The target is a polymerase nucleotidyl transferase domain-containing protein from Actinomycetes, possibly represented here by a single domain. Its binding site consists largely of loops, flanked by strands and helices, and presents aromatic and aliphatic side chains, exposed backbone and several acidic groups.

Target sequence: MNDERFPFTVADRLATLPSVLAVTLGGSRAQGIHRDDSDWDFAVYYRGSFDPATLRAIGWEGEVSGIGEWGGGVFNGGAWLTVEGRHVDVHYRDLDVVEHELAEAKQGRFRWEPLMFHLAGIPSYLVVGELALSKVLRGTLPNPAYPVALREAAPPVWRDKAAHTLRYAESAYVPLGQATELAGAIATAALQEAHAVLAERGDWPTNEKRLLRQAGLRDIDTVVSELTPETLADALFSARRILGIKH

Starting design, a helical minibinder of 63 residues: SEFERFLEKSGLDRLAATKLGIDFLIIHAAKVLAAAEAAGNEDGVKLYREMYEYLQEERKRFD

The two are predicted to dock like this:
């Protein structure tokens, strides 16, 4: 099956699942920046109870998580499948949650939650950005613009987090020569500033591994690569300058 | 394992392959676990405790 037809065949099958109202193609393929070997990223948008056993019953090879098995919160589960020789990811999205987070973002409000797979954590508006960058293959979904109120409210929140991260590292890690902890704090602050930069521009974040490049902050790599226990204060000063983060 | 796949999907597998990187991930996992505990996020606590234990075991290859 060719790549133009394949996503619609998958979406047709996903749209038959109970409680599913819409199916999207996301990730690099939706944005047109994919490689030939890139994964196929789908989301199923549902209301009420979605039962992942119904997805498993389709019989595609792979792993299908229960709700919450991927850590809860915004990323409440998904599946890693092989469909006709292609790597397919399916994410579960509660449409009531997505609509709530869109309404909050329109008022300049968002929550932050820690996540193992996002070093700076994630904003609750990440699911809004995922929706905004997706292609709807089946059903009907909102097509949100980047809210003006979010553009204004998010940057100082992220910059405050970055400043606090570096202040703590300065007092707790630098005096003890704790280079590993300082490297982690610098990486965290860089990602927090990257979120601020994207929000200031009205750009949705895509994924964490591209975030520093999207924000134009890859110069921080030099600071991290040159760290030694004897140069921690100098590294922190350089990090603040590169990131534009005050004391 | 499931945790190897999580690391690969997130792009953290290369970081976990280095001594500095895995030490950082252990610290990060401990922070994320503590935050999940404080928030009453039972699903997060379960996953992040298991991830922390996995990373601690993997760290031993650098001893």
């Amino acid at each position: 099956m060719n790549d133009e037809r394949f996503p619609f065949t998958v979406a047709d099958r996903l749209a038959t699942l109970p409680s599913v109202l819409a199916v999207t193609l996301g990730g690099s393929r939706a944005q047109g920046i994919h490689r030939d070997d890139s994964d196929w990223d789908f989301a199923v948008y549902y209301r009420g109870s979605f039962d992942p056993a119904t997805l498993r019953a389709i019989g595609w090879e792979g792993e299908v998580s229960g709700i919450g098995e991927w850590g809860g919160g915004v990323f409440n589960g998904g599946a890693w499948l092989t469909v006709e020789g292609r790597h397919v990811d399916v994410h579960y999205r509660d449409l009531d949650v997505v609509e709530h987070e869109l309404a909050e973002a329109k008022q300049g409000r968002f929550r932050w939650e820690p996540l193992m797979f996002h070093l700076a954590g994630i904003p609750s508006y990440l699911v809004v950005g995922e929706l905004a960058l997706s292609k709807v293959l089946r059903g009907t979904l909102p097509n949100p613009a980047y809210p003006v109120a979010l553009r204004e409210a998010a940057p100082p929140v992220w910059r405050d987090k970055a400043a606090h991260t570096l202040r703590y590292a300065e007092s707790a890690y630098v005096p003890l020569g704790q280079a590993t902890e300082l490297a982690g704090a610098i990486a965290t602050a860089a990602l927090q500033e990257a979120h601020a930069v994207l929000a200031e521009r009205g750009d949705w974040p895509t994924n964490e591994k591209r975030l520093l490049r999207q924000a134009g902050l890859r110069d921080i790599d030099t600071v991290v690569s040159e760290l030694t226990p004897e140069t921690l204060a100098d590294a922190l000063f350089s990090a603040r300058r590169i990131l534009g983060i005050k004391h | 394992s499931e945790f190897e796949r999580f690391l690969e999907k997130s792009g953290l597998d290369r970081l976990a392959a280095t001594k500095l990187g895995i030490d950082f991930l252990i610290i990060h996992a401990a922070k994320v676990l503590a935050a999940a505990e404080a928030a009453g996020n039972e699903d997060g606590v379960k996953l992040y405790r298991e991830m922390y234990e996995y990373l601690q075991e993997e760290r031993k290859r650098f001893d």

All structures and changes in binding described here are computed, and none has been confirmed by measurement. Each design is made from the best one so far, called the parent, and is compared with it.

At the outset, the binder's first helix lies against target Trp70, Trp80 and Phe117, and its second also touches Phe117. The third runs from target Thr180 and Gly184 to the loop around Met116, while the fourth meets that loop and the glycine-rich loop around Trp70.

The first design carries Phe3Glu and is predicted to perform better against the target than its parent. Binder position 3, in the first helix, makes no lasting contact with the target as either residue, so the contacts do not explain the gain. Glutamate may simply suit the binder better, since a negative charge is generally favorable near the start of a helix. The mutation is retained.

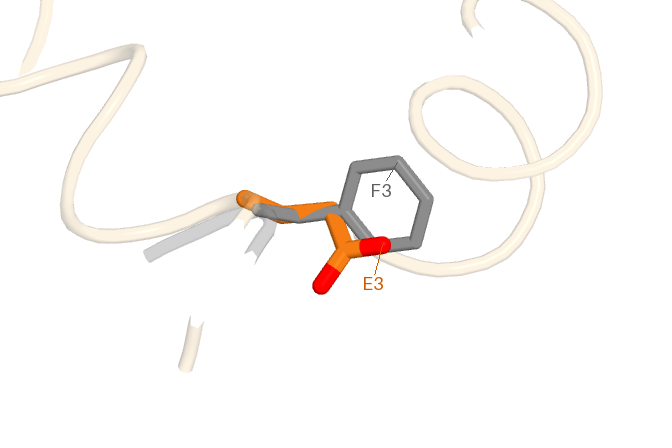
The Phe3Glu site, with the old side chain gray and the new one orange; target residues, blue in close-ups, are here too distant to be drawn. Only one of the repeated predictions is pictured each time, with dashes for its possible hydrogen bonds; only those that persist from model to model count as bonds in the text.

With Asp43Asn, the binder is expected to bind the target more readily. In the fourth helix, Asp43 rests against target Gly68, whereas Asn43 reaches Glu69 as well. The two side chains are nearly the same size, so a plausible reading is that a neutral amide approaches this acidic loop more easily than a carboxylate does. This design becomes the parent.

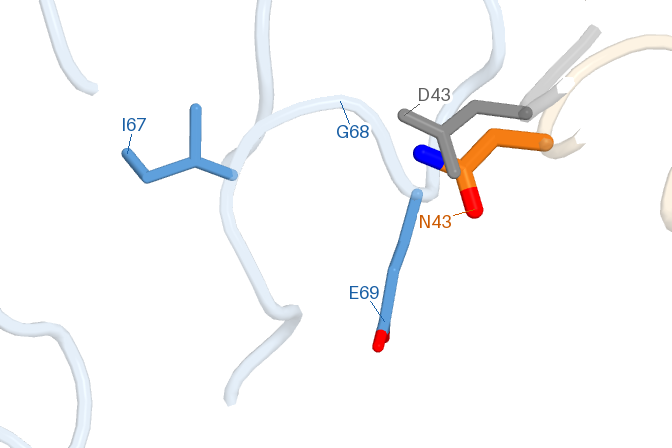
Asp43Asn beside target Ile67, Gly68 and Glu69.

Next to the parent, the Phe24Trp variant is modelled as binding about equally well. Phe24, in the binder's third helix, lies against target Leu119 and Gly184. Tryptophan keeps these partners and extends to Ala187, but the extra contact brings no evident benefit, and the parent is unchanged.

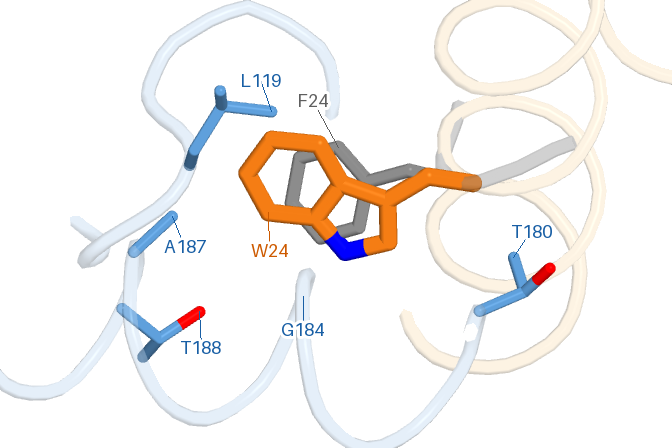
Phe24Trp with target Leu119, Thr180, Gly184, Ala187 and Thr188.

The Asn43Tyr variant is dropped, as its predicted binding is worse. Tyrosine touches target Gly68 and Glu69 just as asparagine does, so the loss is not explained by a change of partners. The bulky ring may fit this turn of the target backbone less comfortably than a compact amide.

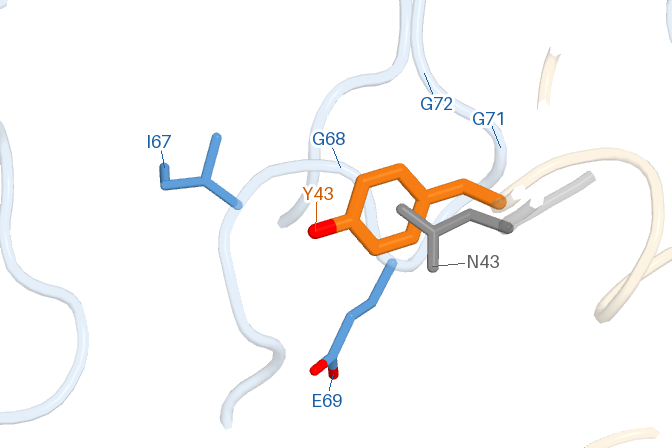
Asn43Tyr against target Ile67, Gly68, Glu69, Gly71 and Gly72.

Against the target, the Asn43Ser variant is computed to perform worse than the parent. Serine only grazes target Gly68 and no longer reaches Glu69. Taken together, the variants suggest that removing the charge is not enough: serine appears too short and tyrosine too large. Asn43 stays.

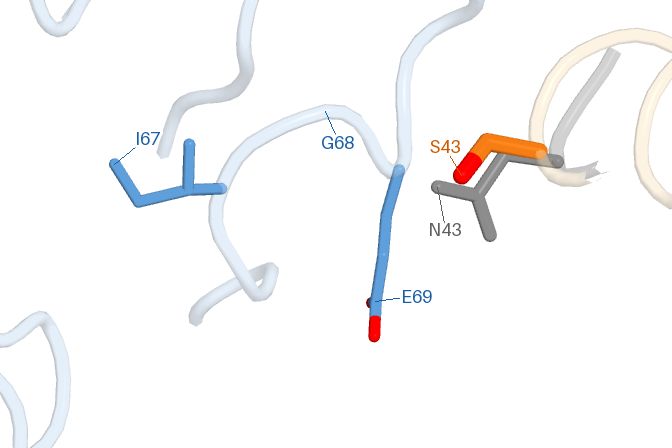
Asn43Ser near target Ile67, Gly68 and Glu69.

Carrying Phe24Ile, the binder is predicted to engage the target more readily. Isoleucine keeps the contact with target Gly184 but exchanges Leu119 for Ala183. Elsewhere, binder His28 gains a hydrogen bond to the backbone of target His118, and binder Leu12 loses contact with Leu119. Alanine and glycine leave a shallow surface on the target helix, which a compact, β-branched side chain may fit better than a ring. Ile24 is carried forward.

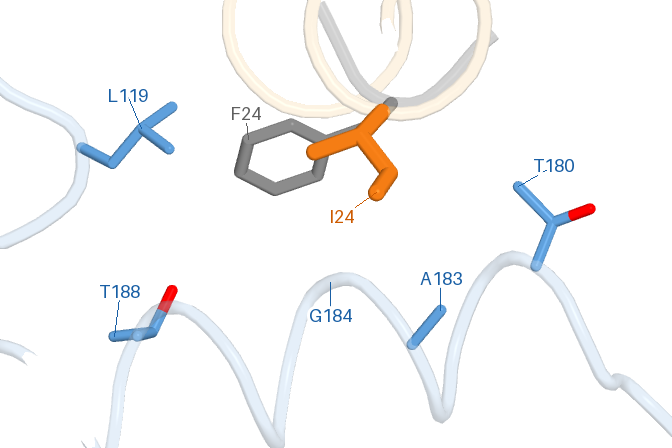
Phe24Ile among target Leu119, Thr180, Ala183, Gly184 and Thr188.

Compared with the parent, the Lys9Arg variant is predicted to bind far worse. Lys9, in the first helix, lies against target Trp80 and Asp89 and forms salt bridges with Asp39 and Asp89. Arginine retains the Trp80 contact and the bridge to Asp89, but loses the bridge to Asp39 and the close packing on Asp89. Since the charge is unchanged, geometry is the likely cause: the small ammonium group of lysine may fit between the carboxylates where a broad, flat guanidinium group cannot. Lysine is kept.

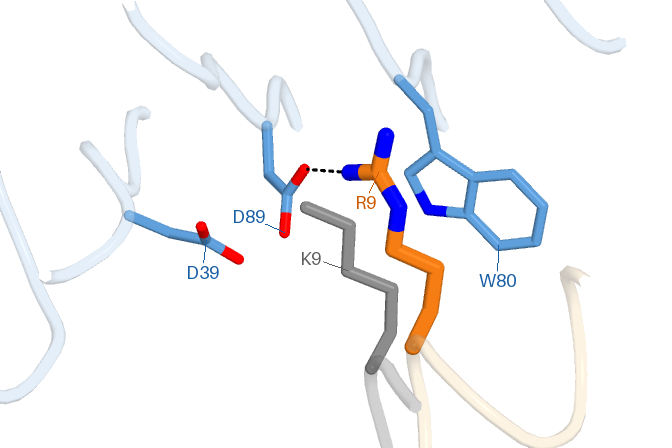
Lys9Arg with target Asp39, Trp80 and Asp89.

The Glu2Val/Lys31Arg variant is adopted, with better computed binding. In the first helix, Glu2 only brushes target Trp80, and Val2 lightly touches both Trp80 and Glu63. In the third helix, Lys31 has a marginal contact with target Tyr173, while Arg31 has no persistent partner. The hydrogen bond from binder His28 to target His118 disappears. Removing a negative charge near Glu63 could help, but these faint contacts explain little, and neither mutation can be credited separately.

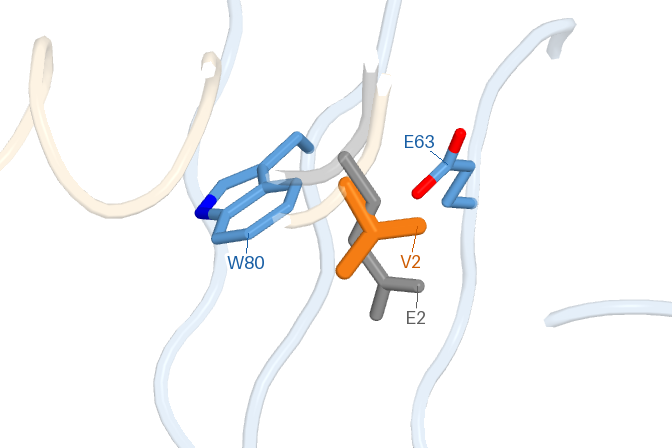
The Glu2Val mutation near target Glu63 and Trp80.

The reversion Ile24Phe is predicted to perform far worse against the target than the parent. The ring returns to target Leu119 and gives up Ala183, while still touching Gly184. Binder Leu12 and Val32 gain contacts with target Leu119 and Leu115, respectively, but binder Asn43 loses a hydrogen bond that it makes to the Gly68 backbone in the parent. Such distant changes suggest that position 24 influences how the whole binder sits. Ile24 remains.

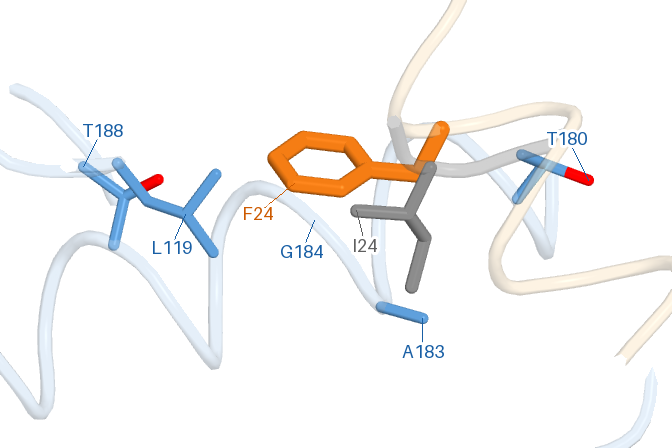
Ile24Phe with target Leu119, Thr180, Ala183, Gly184 and Thr188.

With Phe6Val, the binder is expected to bind less readily. Phe6 projects from the first helix into an aromatic cluster formed by target Trp70, Trp80 and Phe117, of which valine reaches only Phe117. Binder Leu12, Leu47 and Met51 also lose their contacts with Phe117, so the ring of Phe6 probably organizes the packing around it. New interactions of binder Leu12 with target Leu119, and of binder His28 with the His118 backbone, do not make up the difference, and the mutation is rejected.

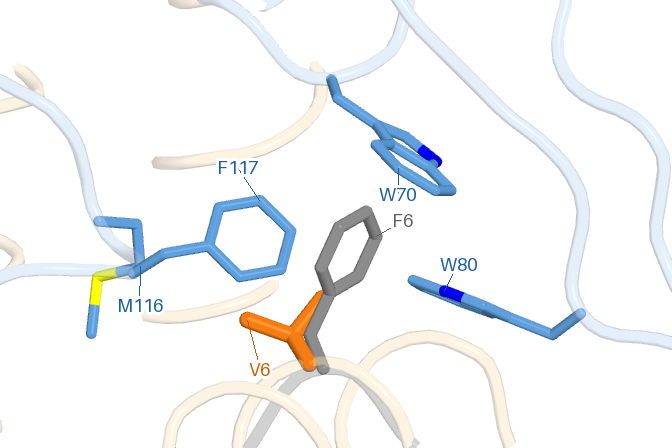
Phe6Val facing target Trp70, Trp80, Met116 and Phe117.

Beside the parent, the Arg5Lys variant binds about equally well in the prediction. Either residue lies against target Trp80 from the first helix. The salt bridge that Arg5 makes with target Glu63 in the starting design is already absent from the parent, and either long, basic side chain appears able to supply the remaining contact. Arg5 is left in place.

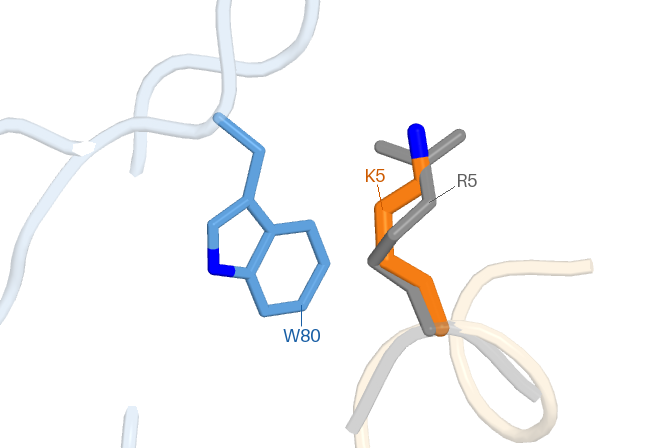
Arg5Lys alongside target Trp80.

The Ile24Leu variant is discarded, because its modelled binding is far worse. Like phenylalanine, leucine contacts target Leu119 and Gly184 and misses Ala183, although binder Val32 gains contacts with target Pro114 and Leu115. Leucine and isoleucine are isomers of similar hydrophobicity, which points to shape as the deciding property. Branching next to the backbone seems to place the side chain against Ala183, whereas leucine and the aromatic residues branch farther out and lean toward Leu119.

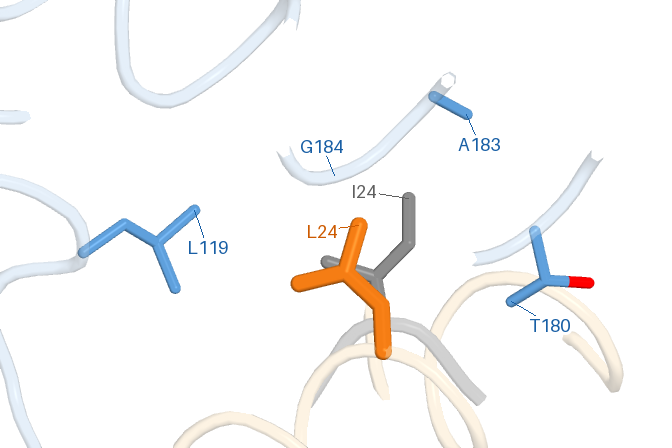
Ile24Leu with target Leu119, Thr180, Ala183 and Gly184.

Against the target, the Ala35Phe variant is computed to perform on par with the parent. Ala35, in the third helix, touches target Pro114, and phenylalanine adds a contact with Trp112. There is evidently room for a ring here, but filling it offers no clear advantage, so alanine is retained.

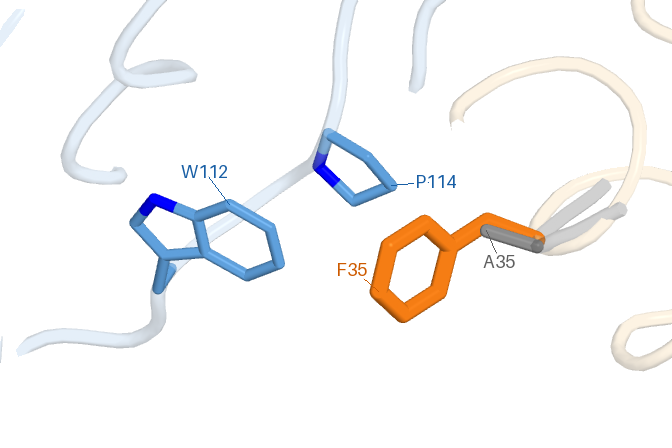
Ala35Phe next to target Trp112 and Pro114.

Bearing Ile27Lys, the binder is predicted to bind the target less readily. Ile27, in the third helix, rests against target Glu181. Lysine keeps that contact, reaches Thr180 and forms a salt bridge with Glu181. Meanwhile, target Trp80 gains a contact with binder Val2 and loses its contact with Lys9. The new ion pair may not repay the cost of partly desolvating its charges, or the disturbance at Lys9 may outweigh it. The parent stands.

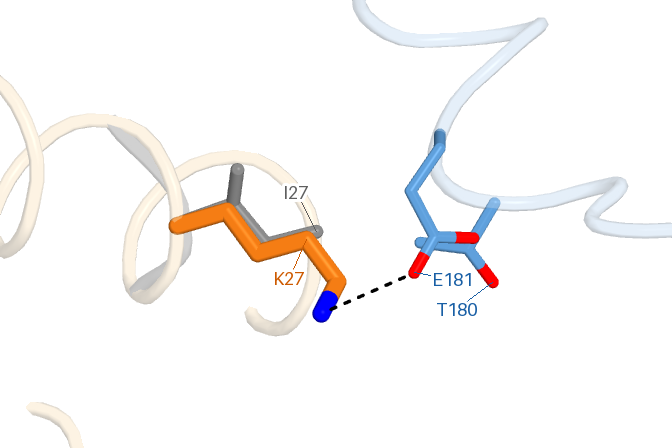
Ile27Lys opposite target Thr180 and Glu181.

Relative to the parent, the Phe6Ile variant is expected to bind worse. Isoleucine reaches target Trp80 and Phe117 but not Trp70, and binder Leu12, Leu47 and Met51 again lose contact with Phe117. Binder Val2, His28 and Val32 gain interactions with target Trp80, the His118 backbone and Pro114, respectively, without rescuing the design. The losses shared with valine suggest that a smaller, branched side chain cannot span this aromatic cluster, and Phe6 is kept.

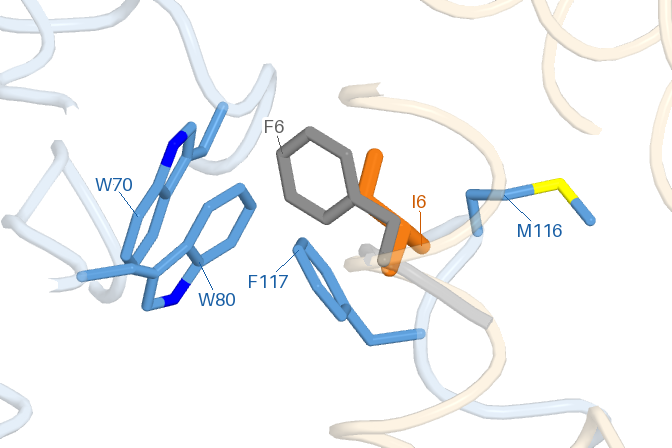
Phe6Ile facing target Trp70, Trp80, Met116 and Phe117.

The Arg14His/Leu20Phe variant is set aside, with weaker predicted binding. Position 14, in the second helix, has no stable contact with the target before or after mutation. At position 20, in the third helix, both leucine and phenylalanine lie against target Thr180 and Ala183, and elsewhere binder Val32 gains a contact with target Leu115. These contacts do not account for the loss, which could arise from either mutation or from both.

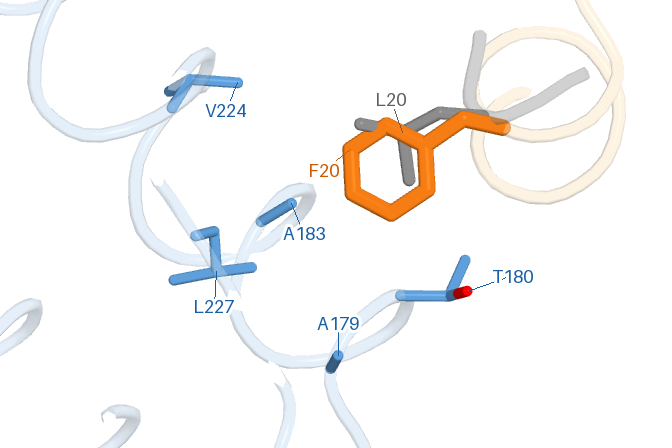
The Leu20Phe mutation among target Ala179, Thr180, Ala183, Val224 and Leu227.

The best design overall is therefore Glu2Val/Phe3Glu/Phe24Ile/Lys31Arg/Asp43Asn. It is predicted to bind far better than the starting design, and its interface is modelled with confidence.

Final sequence: SVEERFLEKSGLDRLAATKLGIDILIIHAARVLAAAEAAGNENGVKLYREMYEYLQEERKRFD

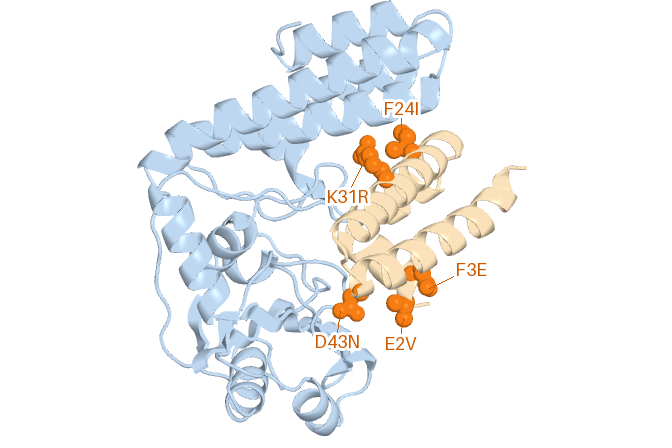
The final complex, with the target pale blue, the binder pale orange and the side chains that differ from the start shown as orange spheres.

For this target, the predictions favor a hydrophobic center bordered by closely fitted polar groups. Binder Phe6 spans target Trp70, Trp80 and Phe117, while binder Leu12, Leu47 and Met51 gather around Phe117. Binder His28, Ala29, Val32 and Tyr48 surround target Met116, with His28 also hydrogen bonding to the loop backbone, although of all these central positions only 6 is tested by mutation. Around the center, the preferred residues are lysine at 9 to bridge target Asp39 and Asp89, β-branched isoleucine at 24 against Ala183 and Gly184, isoleucine rather than lysine at 27, and a neutral, medium-sized asparagine at 43 beside Gly68 and Glu69. Glutamate at 3 and the Val2/Arg31 pair are also favored, despite little or no direct contact.

The predictions argue against smaller branched residues at 6, arginine at 9, leucine or an aromatic ring at 24, and aspartate, serine or tyrosine at 43. Lysine at 5 and phenylalanine at 35 are tolerated without benefit. An added contact or salt bridge does not by itself improve computed binding at this site, and a mutation that preserves charge or size can still be costly if it changes shape.